Interviewer: The target is a DUF982 domain-containing protein from an unclassified Mesorhizobium.

Target sequence: MTRSFPTVTVETVAEVYVLSRGKARFLSIGQAICALRKLMPACKATDHELEEILAAACVIHGVPVAFDAKTADGAWLHS

Starting nanobody, numbered sequentially: DVQLVESGGGSVQAGGSLRLSCAASGRNFIIYATAWFRQAPGKEREFVVAIRLSDGSTSYADSVKGRFTISVDNAKDTVYLQMNSLKPEDTAVYYCAAAVRRRGSDDYYLYWGLGTQVTVSS

Computed backbone of the complex, before any changes:
């Protein structure tokens, strides 16, 4: 098999999303999770896993990030 | 795995300075970037600053630019946050975070410290 197409993974989509927001003053985790769910409707990752993936990409690329996503009972996913 | 330990928190009057440290330890990891975040009670965790270790590039939140400086001591595997001209609004638990890749993995993970309290009284 020739080199496969770049695999579309949660991490790949998250990195592209973070880079597309590089001109914004910050990246909203809540908005980002919503966007990733729309881009990948079959995604099985939990919101916590998506938050971790997005936050790591933000730190690596120097994108300020807001941890504004909440659990079903109103706690921030992070805290 | 990676362990991150913050230190240097405490109480100071407005206008004062504090220096936070984040020491990384562990094995089978490579740290690609580090960051400081902070969280006050009832508020969301807020980005403060990040540094990419490959080229030293930094990104600061607007609220701390000119007052806070991140630096790295590679010899000690330690990252510092120098906080000057502190304001009551800077009161929070400060968390160190590291974007890490384990050997043999293409995925990055964030590891977090337990946090250190900074209190700035007016």
């Amino acid at each position: 098999m020739t080199r496969s197409f770049p695999t579309v993974t949660v991490e790949t989509v998250a990195e592209v999303y973070v880079l597309s927001r590089g001109k914004a003053r910050f990246l909203s985790i809540g908005q980002a999770i919503c966007a990733l769910r729309k881009l990948m409707p079959a995604c099985k990752a939990t919101d916590h896993e998506l938050e971790e993936i997005l936050a790591a990409a933000c730190v690596i690329h120097g994108v300020p990030v807001a941890f504004d996503a909440k659990t079903a009972d109103g706690a921030w996913l992070h805290s | 795995d990676v362990q991150l330990v913050e230190s240097g928190g405490g109480s100071v009057q407005a206008g004062g300075s504090l220096r936070l440290s984040c020491a990384a330890s562990g094995r089978n990891f490579i740290i690609y970037a580090t960051a400081w975040f902070r969280q006050a009670p009832g508020k969301e965790r807020e980005f403060v600053v990040a540094i990419r270790l490959s080229d030293g590039s930094t990104s600061y939140a607007d609220s701390v630019k000119g007052r806070f400086t991140i630096s790295v001591d590679n010899a000690k595997d330690t990252v510092y946050l120098q906080m000057n001209s502190l304001k009551p609004e800077d009161t929070a638990v400060y968390y160190c975070a590291a974007a890490v890749r384990r050997r043999g993995s293409d995925d990055y993970y964030l590891y977090w410290g337990l946090g250190t309290q900074v209190t700035v009284s007016s």

Designer: Every structure and outcome here is a computed prediction, with no experiment behind it.

Interviewer: Take D107->S, in the binder's CDR3. The aspartate lies against the target's E11, two negative charges side by side. What happens?

Designer: The swap is predicted to improve binding, and this variant becomes the incumbent. Serine keeps the contact with E11 and adds a hydrogen bond to it, so a likely repulsion gives way to a favorable polar interaction.

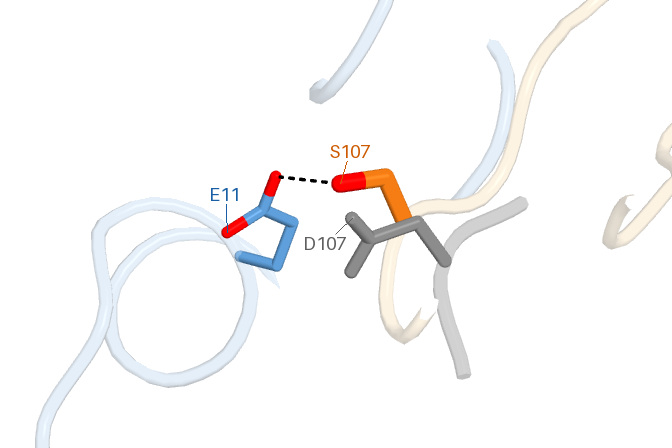
D107->S beside the target's E11, with the old side chain gray, the new one orange and target residues blue. The close-ups each come from a single predicted structure, whose polar contacts are dashed; some don't hold up in repeat predictions, and the text doesn't count them.

Interviewer: What about A33->G/Y109->K? A33, in CDR1, rests on the target's V59 and I60, while Y109, in CDR3, grazes its A56.

Designer: The pair ranks lower. Glycine only brushes V59, lysine gains no new partner, and the binder's R52 loses its hydrogen bond to the target's I60 backbone. Those losses may explain it, though the swaps can't be separated.

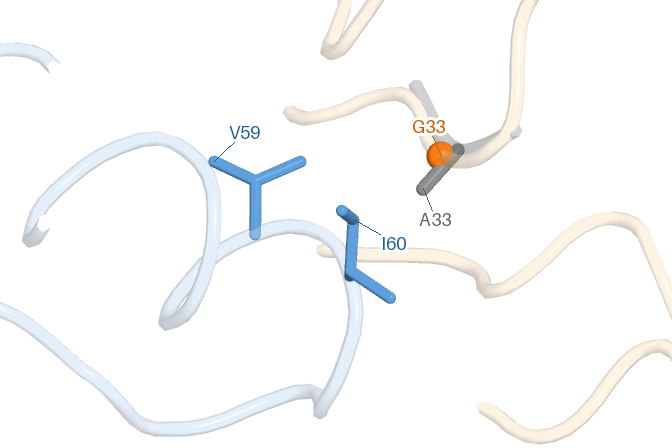
A33->G with the target's V59 and I60.

Interviewer: A99->E/L110->I changes two CDR3 residues. A99 touches the target's V59 and I60, and L110 covers A55, A56 and V59.

Designer: That is predicted to be severely damaging, with no reliable docked arrangement. Glutamate would bring a charge onto a hydrophobic helix face, and isoleucine branches closer to the backbone than leucine. Either could spoil the fit.

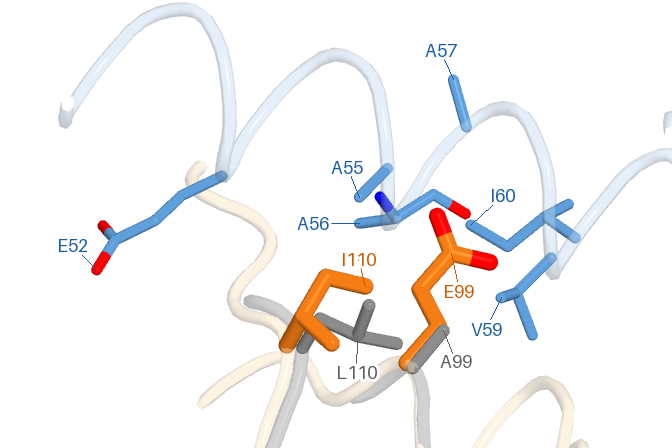
A99->E/L110->I laid onto the incumbent's pose, near the target's A55, A56, V59 and I60.

Interviewer: How does Y108->K fare? That CDR3 tyrosine leans on the target's I60.

Designer: It is predicted to be tolerated, ranking about level, so the incumbent stays. Lysine still reaches I60, presumably with its hydrocarbon stem. Elsewhere, the binder's A50 takes up contact with the target's V59 as A99 loses it, and Y109 meets the target's I53. The aromatic ring seems dispensable.

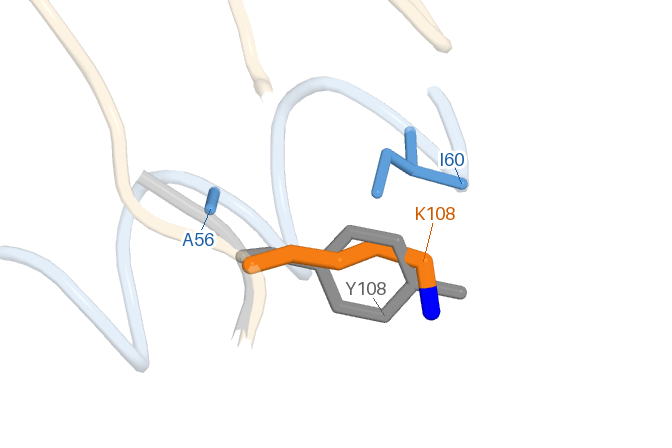
Y108->K with the target's A56 and I60.

Interviewer: And A99->I alone, where the alanine meets the target's V59 and I60?

Designer: The modelled interaction gets far weaker, and the nanobody finds no convincing position. Isoleucine is hydrophobic, so this failure and the earlier one with glutamate suggest a shortage of room.

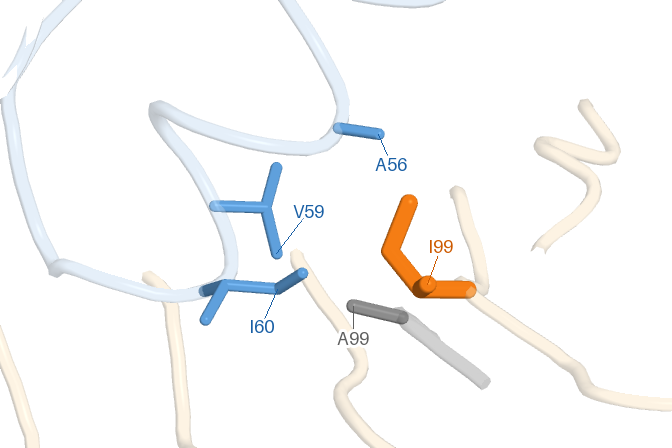
A99->I with the target's A56, V59 and I60.

Interviewer: Consider S59->V/Y108->S. The binder's S59, in CDR2, hydrogen-bonds to the backbone of the target's G62, and Y108 contacts I60.

Designer: This is predicted to impair binding. Valine sits against G62 and P64 but has no hydroxyl for the hydrogen bond, and the short serine hardly reaches I60. The binder's E44 also comes near the like-charged target residue D68. Any of these could contribute.

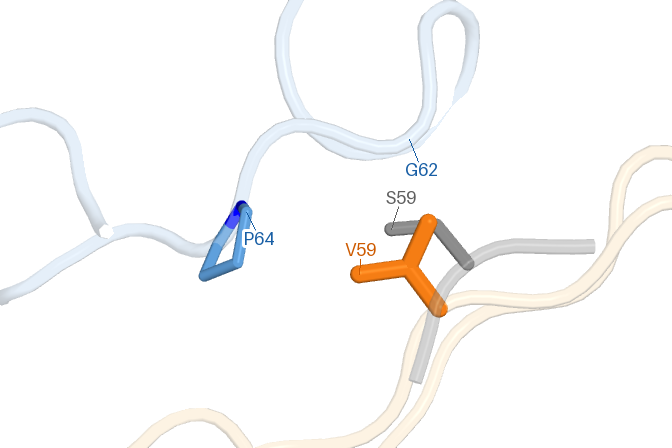
S59->V with the target's G62 and P64.

Interviewer: In A35->Y/L110->A, both original residues touch the target's V59, A35 from CDR1, and L110 also spans A55 and A56.

Designer: The variant ranks far lower, without a dependable pose. Tyrosine may crowd a space suited to alanine, while trimming the leucine would remove much of the cover over the helix.

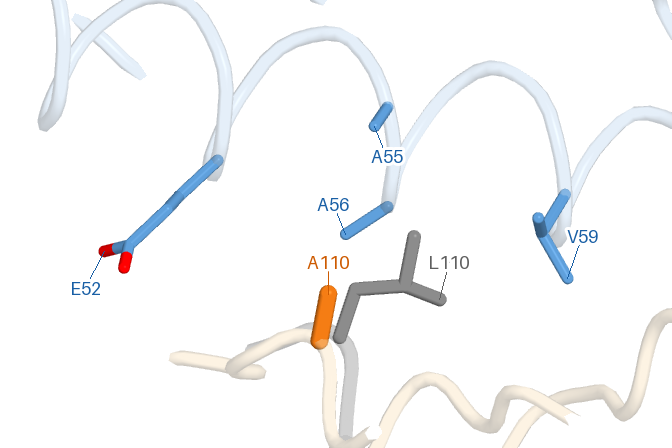
L110->A laid onto the incumbent's pose, with the target's E52, A55, A56 and V59.

Interviewer: What of D106->P/Y108->K? D106, in CDR3, has no lasting target contact, and Y108 is on the target's I60.

Designer: The modelled interaction gets stronger, making this the incumbent. K108 keeps I60 and engages the target's E11 through a salt bridge and a backbone hydrogen bond. The binder's R101 also forms a salt bridge with E11, and S107 reaches the target's I53. Proline itself only grazes E11. Since the lysine alone made little difference, proline probably helps indirectly, by shaping the loop or removing a negative charge.

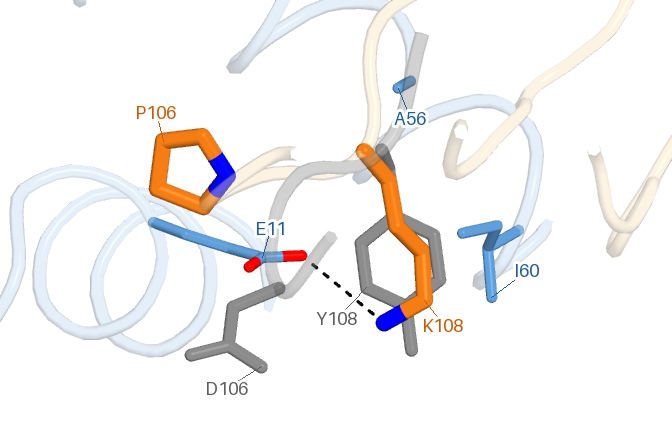
D106->P/Y108->K with the target's E11, A56 and I60.

Interviewer: Now Y109->N/L110->K. In this incumbent, Y109 lies on the target's E52 and I53. L110 makes a backbone-to-backbone hydrogen bond with E52 and covers A55, A56 and V59.

Designer: A steep drop in binding is predicted, and no credible complex emerges. Lysine would put a charge on the nonpolar patch, and asparagine offers less surface than tyrosine. Both are plausible causes.

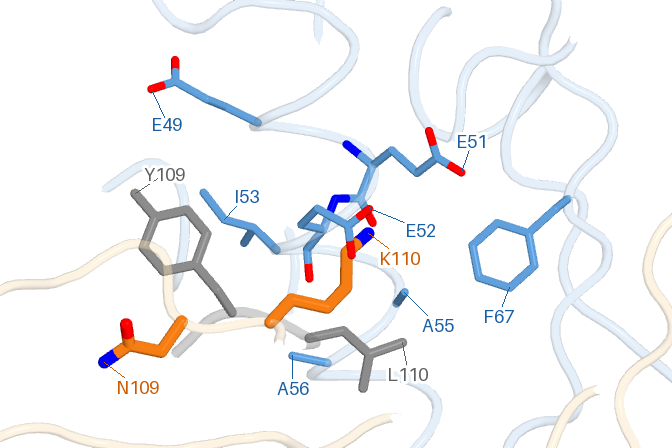
Y109->N/L110->K laid onto the incumbent's pose, near the target's E52, I53, A55 and A56.

Interviewer: A50->E/Y109->G alters a CDR2 alanine that touches the target's V59, plus the tyrosine on E52 and I53.

Designer: It ranks far lower, and its placement is uncertain. Burying glutamate against valine is probably costly, and glycine both removes the side chain at 109 and may loosen the loop.

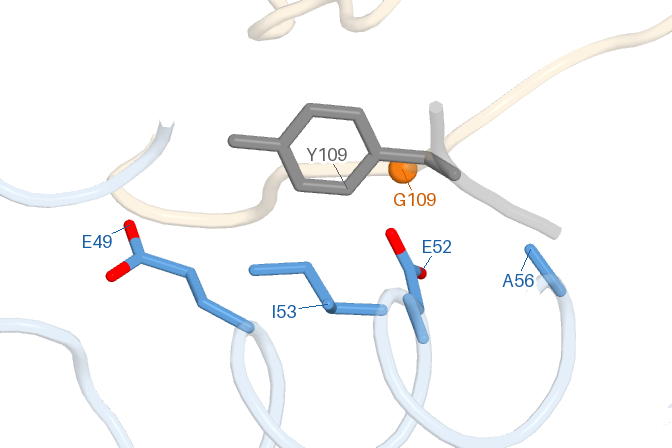
Y109->G with the target's E49, E52, I53 and A56.

Interviewer: What does A33->V/A35->R do? Both CDR1 alanines face the target's V59, and A33 also touches I60.

Designer: It is predicted to be heavily damaging, with no trustworthy pose. Both side chains grow where the helix seems to sit close, and arginine adds a charge. Crowding is the likely problem, at either site or both.

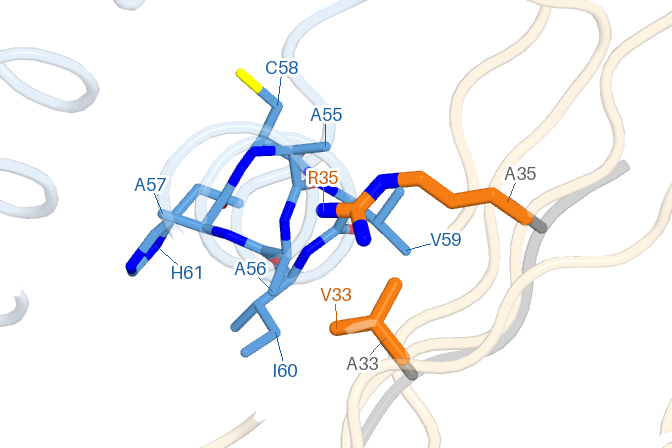
A33->V/A35->R laid onto the incumbent's pose, against target residues A55 to H61.

Interviewer: S107->D/K108->Y restores two starting residues. S107 touches the target's E11 and I53, while K108 bonds with E11 and rests on I60.

Designer: The modelled interaction becomes much weaker. Aspartate again puts a negative charge beside E11, and tyrosine keeps I60 but loses the bonds to E11. P106 is still present, so its benefit appears to depend on its neighbors.

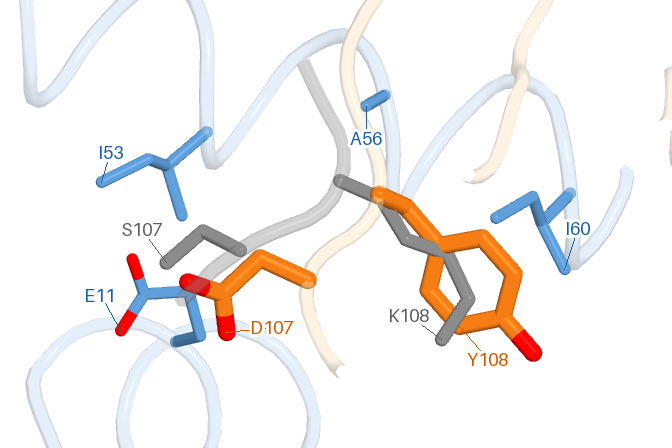
S107->D/K108->Y with the target's E11, I53, A56 and I60.

Interviewer: Then there is R101->Y/L110->M. R101, in CDR3, has a salt bridge to the target's E11, and L110 holds E52 and the A55, A56, V59 patch.

Designer: This ranks far below the incumbent. Tyrosine makes no steady contact, and K108 loses its own salt bridge to E11. Methionine still covers the patch, but the backbone hydrogen bond to E52 is gone. Keeping that hydrophobic contact apparently cannot offset the polar losses.

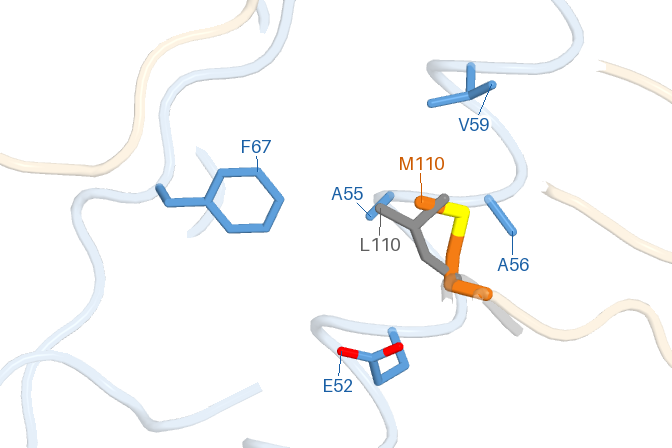
L110->M with the target's E52, A55, A56, V59 and F67.

Interviewer: And R52->D/L110->E? The binder's R52, in CDR2, lies on the target's I60 and hydrogen-bonds to its backbone. L110 sits as before.

Designer: The pair is predicted to impair binding severely, leaving no well-defined complex. Aspartate cannot donate arginine's hydrogen bond, and glutamate would land on nonpolar residues near the target's acidic E52. Neither acid looks suited to its site.

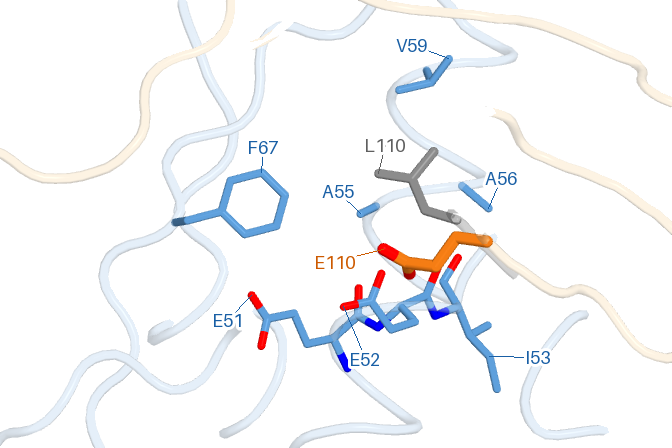
L110->E laid onto the incumbent's pose, near the target's E52, A55, A56 and V59.

Interviewer: How about A33->G/Y109->K on the present incumbent? A33 contacts the target's V59 and I60, and Y109 lies on E52 and I53.

Designer: Here it is predicted to be advantageous, and it becomes the incumbent. Lysine keeps both contacts and adds a salt bridge to E52, while glycine only skims V59 and I60. The same pair ranked lower when position 109 merely grazed A56. The intervening CDR3 swaps seem to have brought it within reach of E52, though glycine's share is unknown.

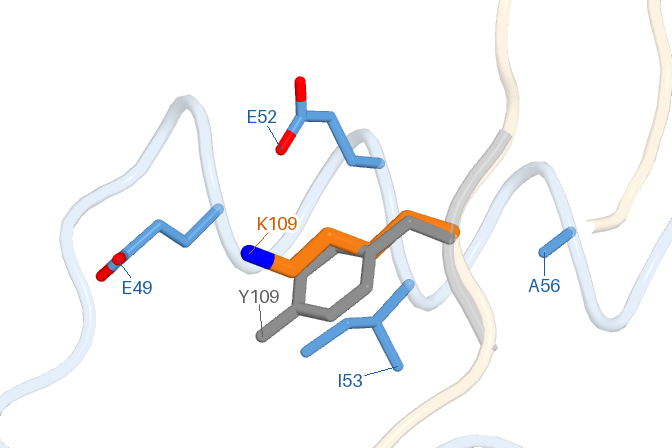
Y109->K with the target's E49, E52, I53 and A56.

Interviewer: Y32->L/T34->V is in CDR1. Y32 rests on the target's I60, and T34 has only a glancing contact with V59.

Designer: The modelled interaction weakens sharply. The new residues make much the same contacts, so those don't explain it. The binder's S107 does lose the target's E11 and I53, and A50 loses V59, which may indicate a wider shift.

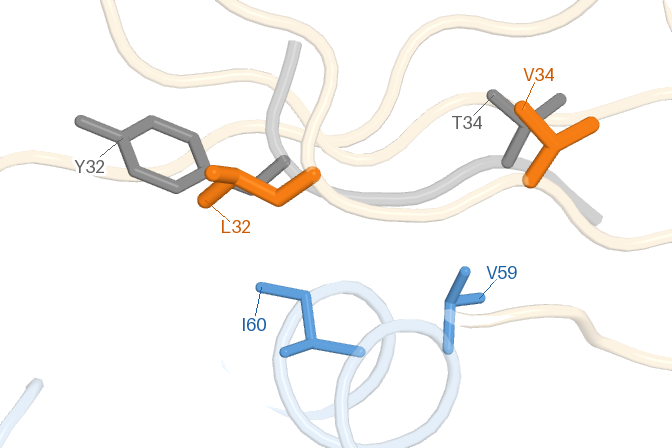
Y32->L/T34->V with the target's V59 and I60.

Interviewer: What about R52->M? In this incumbent the binder's arginine simply lies against the target's I60.

Designer: It ranks lower. Methionine keeps I60 and adds G62, so the contacts give no clear reason. Arginine's positive charge may suit this acidic binding site, which would also fit the result with aspartate.

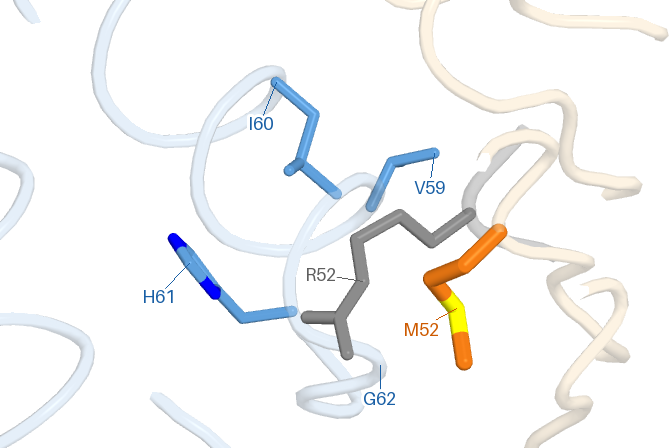
R52->M with the target's V59, I60, H61 and G62.

Interviewer: Take G33->V/S107->N. G33 lightly touches the target's V59 and I60, and S107 sits against E11 and I53.

Designer: A large loss of binding is predicted, with no settled pose. Valine at 33 has now appeared in two poorly ranked variants, suggesting crowding, but asparagine could also be too big for the serine's place.

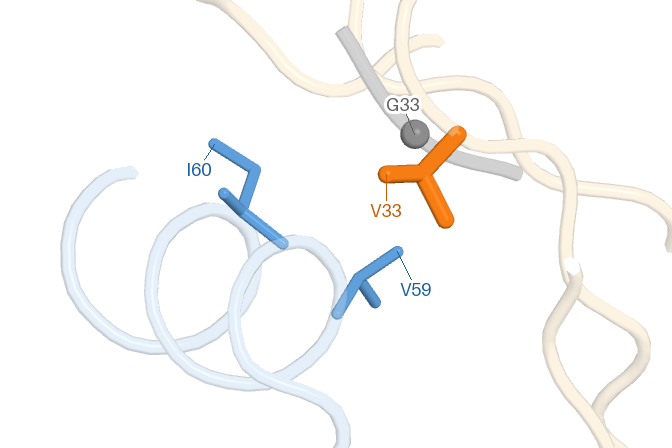
G33->V with the target's V59 and I60.

Interviewer: And G33->M/S107->R, replacing the same glycine by the target's V59 and I60 and the same serine by E11 and I53?

Designer: That ranks far lower and cannot be placed reliably. Arginine's charge might complement E11, but both replacements are long, and either may simply not fit.

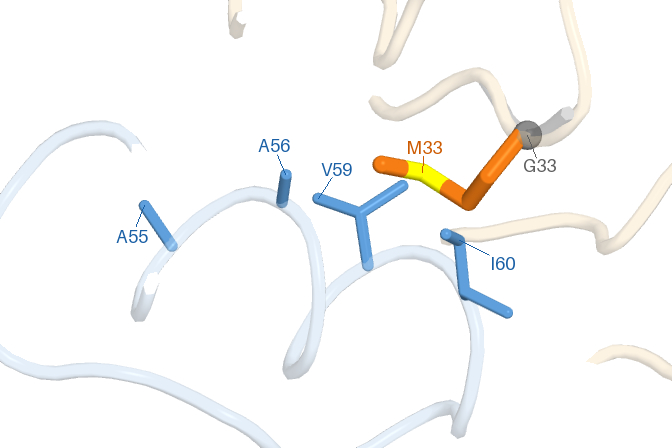
G33->M laid onto the incumbent's pose, with the target's A55, A56, V59 and I60.

Interviewer: Which design comes out best overall?

Designer: The one carrying A33->G/D106->P/D107->S/Y108->K/Y109->K. It ranks far above the start, and its predicted interface is confident.

Final sequence: DVQLVESGGGSVQAGGSLRLSCAASGRNFIIYGTAWFRQAPGKEREFVVAIRLSDGSTSYADSVKGRFTISVDNAKDTVYLQMNSLKPEDTAVYYCAAAVRRRGSPSKKLYWGLGTQVTVSS

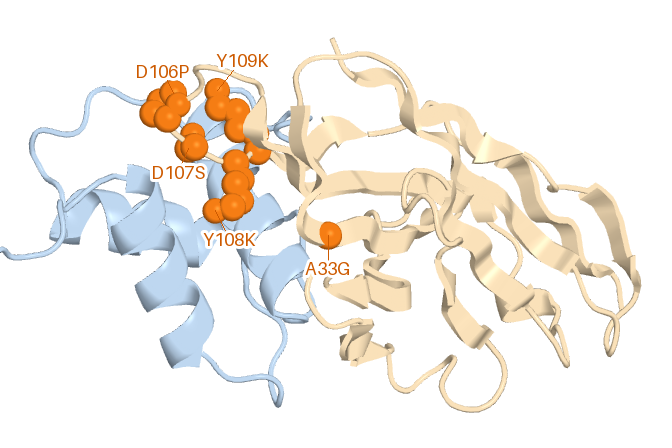
The whole final complex, with the target pale blue, the binder pale orange and side chains that differ from the start as orange spheres.

Interviewer: So what does this target want from a binder?

Designer: The predictions favor a close hydrophobic fit over the target's A55, A56, V59 and I60. On the binder, that means small residues at 33, 35, 50 and 99, with L110 covering the helix and Y32 and R52 on I60. Every variant replacing L110 ranks far lower, though each carries a second swap. Around this core, the binder's S59 hydrogen-bonds to the target's G62, and framework residues F37, F47 and W112 cover the target's P64, V65 and F67.

They also favor positive charge facing the target's glutamates: K108 for E11 and K109 for E52, with R101 retained, a small neutral serine at 107 and proline at 106. The lysines appear to help only when the loop positions them well. The things to avoid are an acid beside E11, charged groups on the hydrophobic patch, and extra bulk at the small positions, even when that bulk is hydrophobic.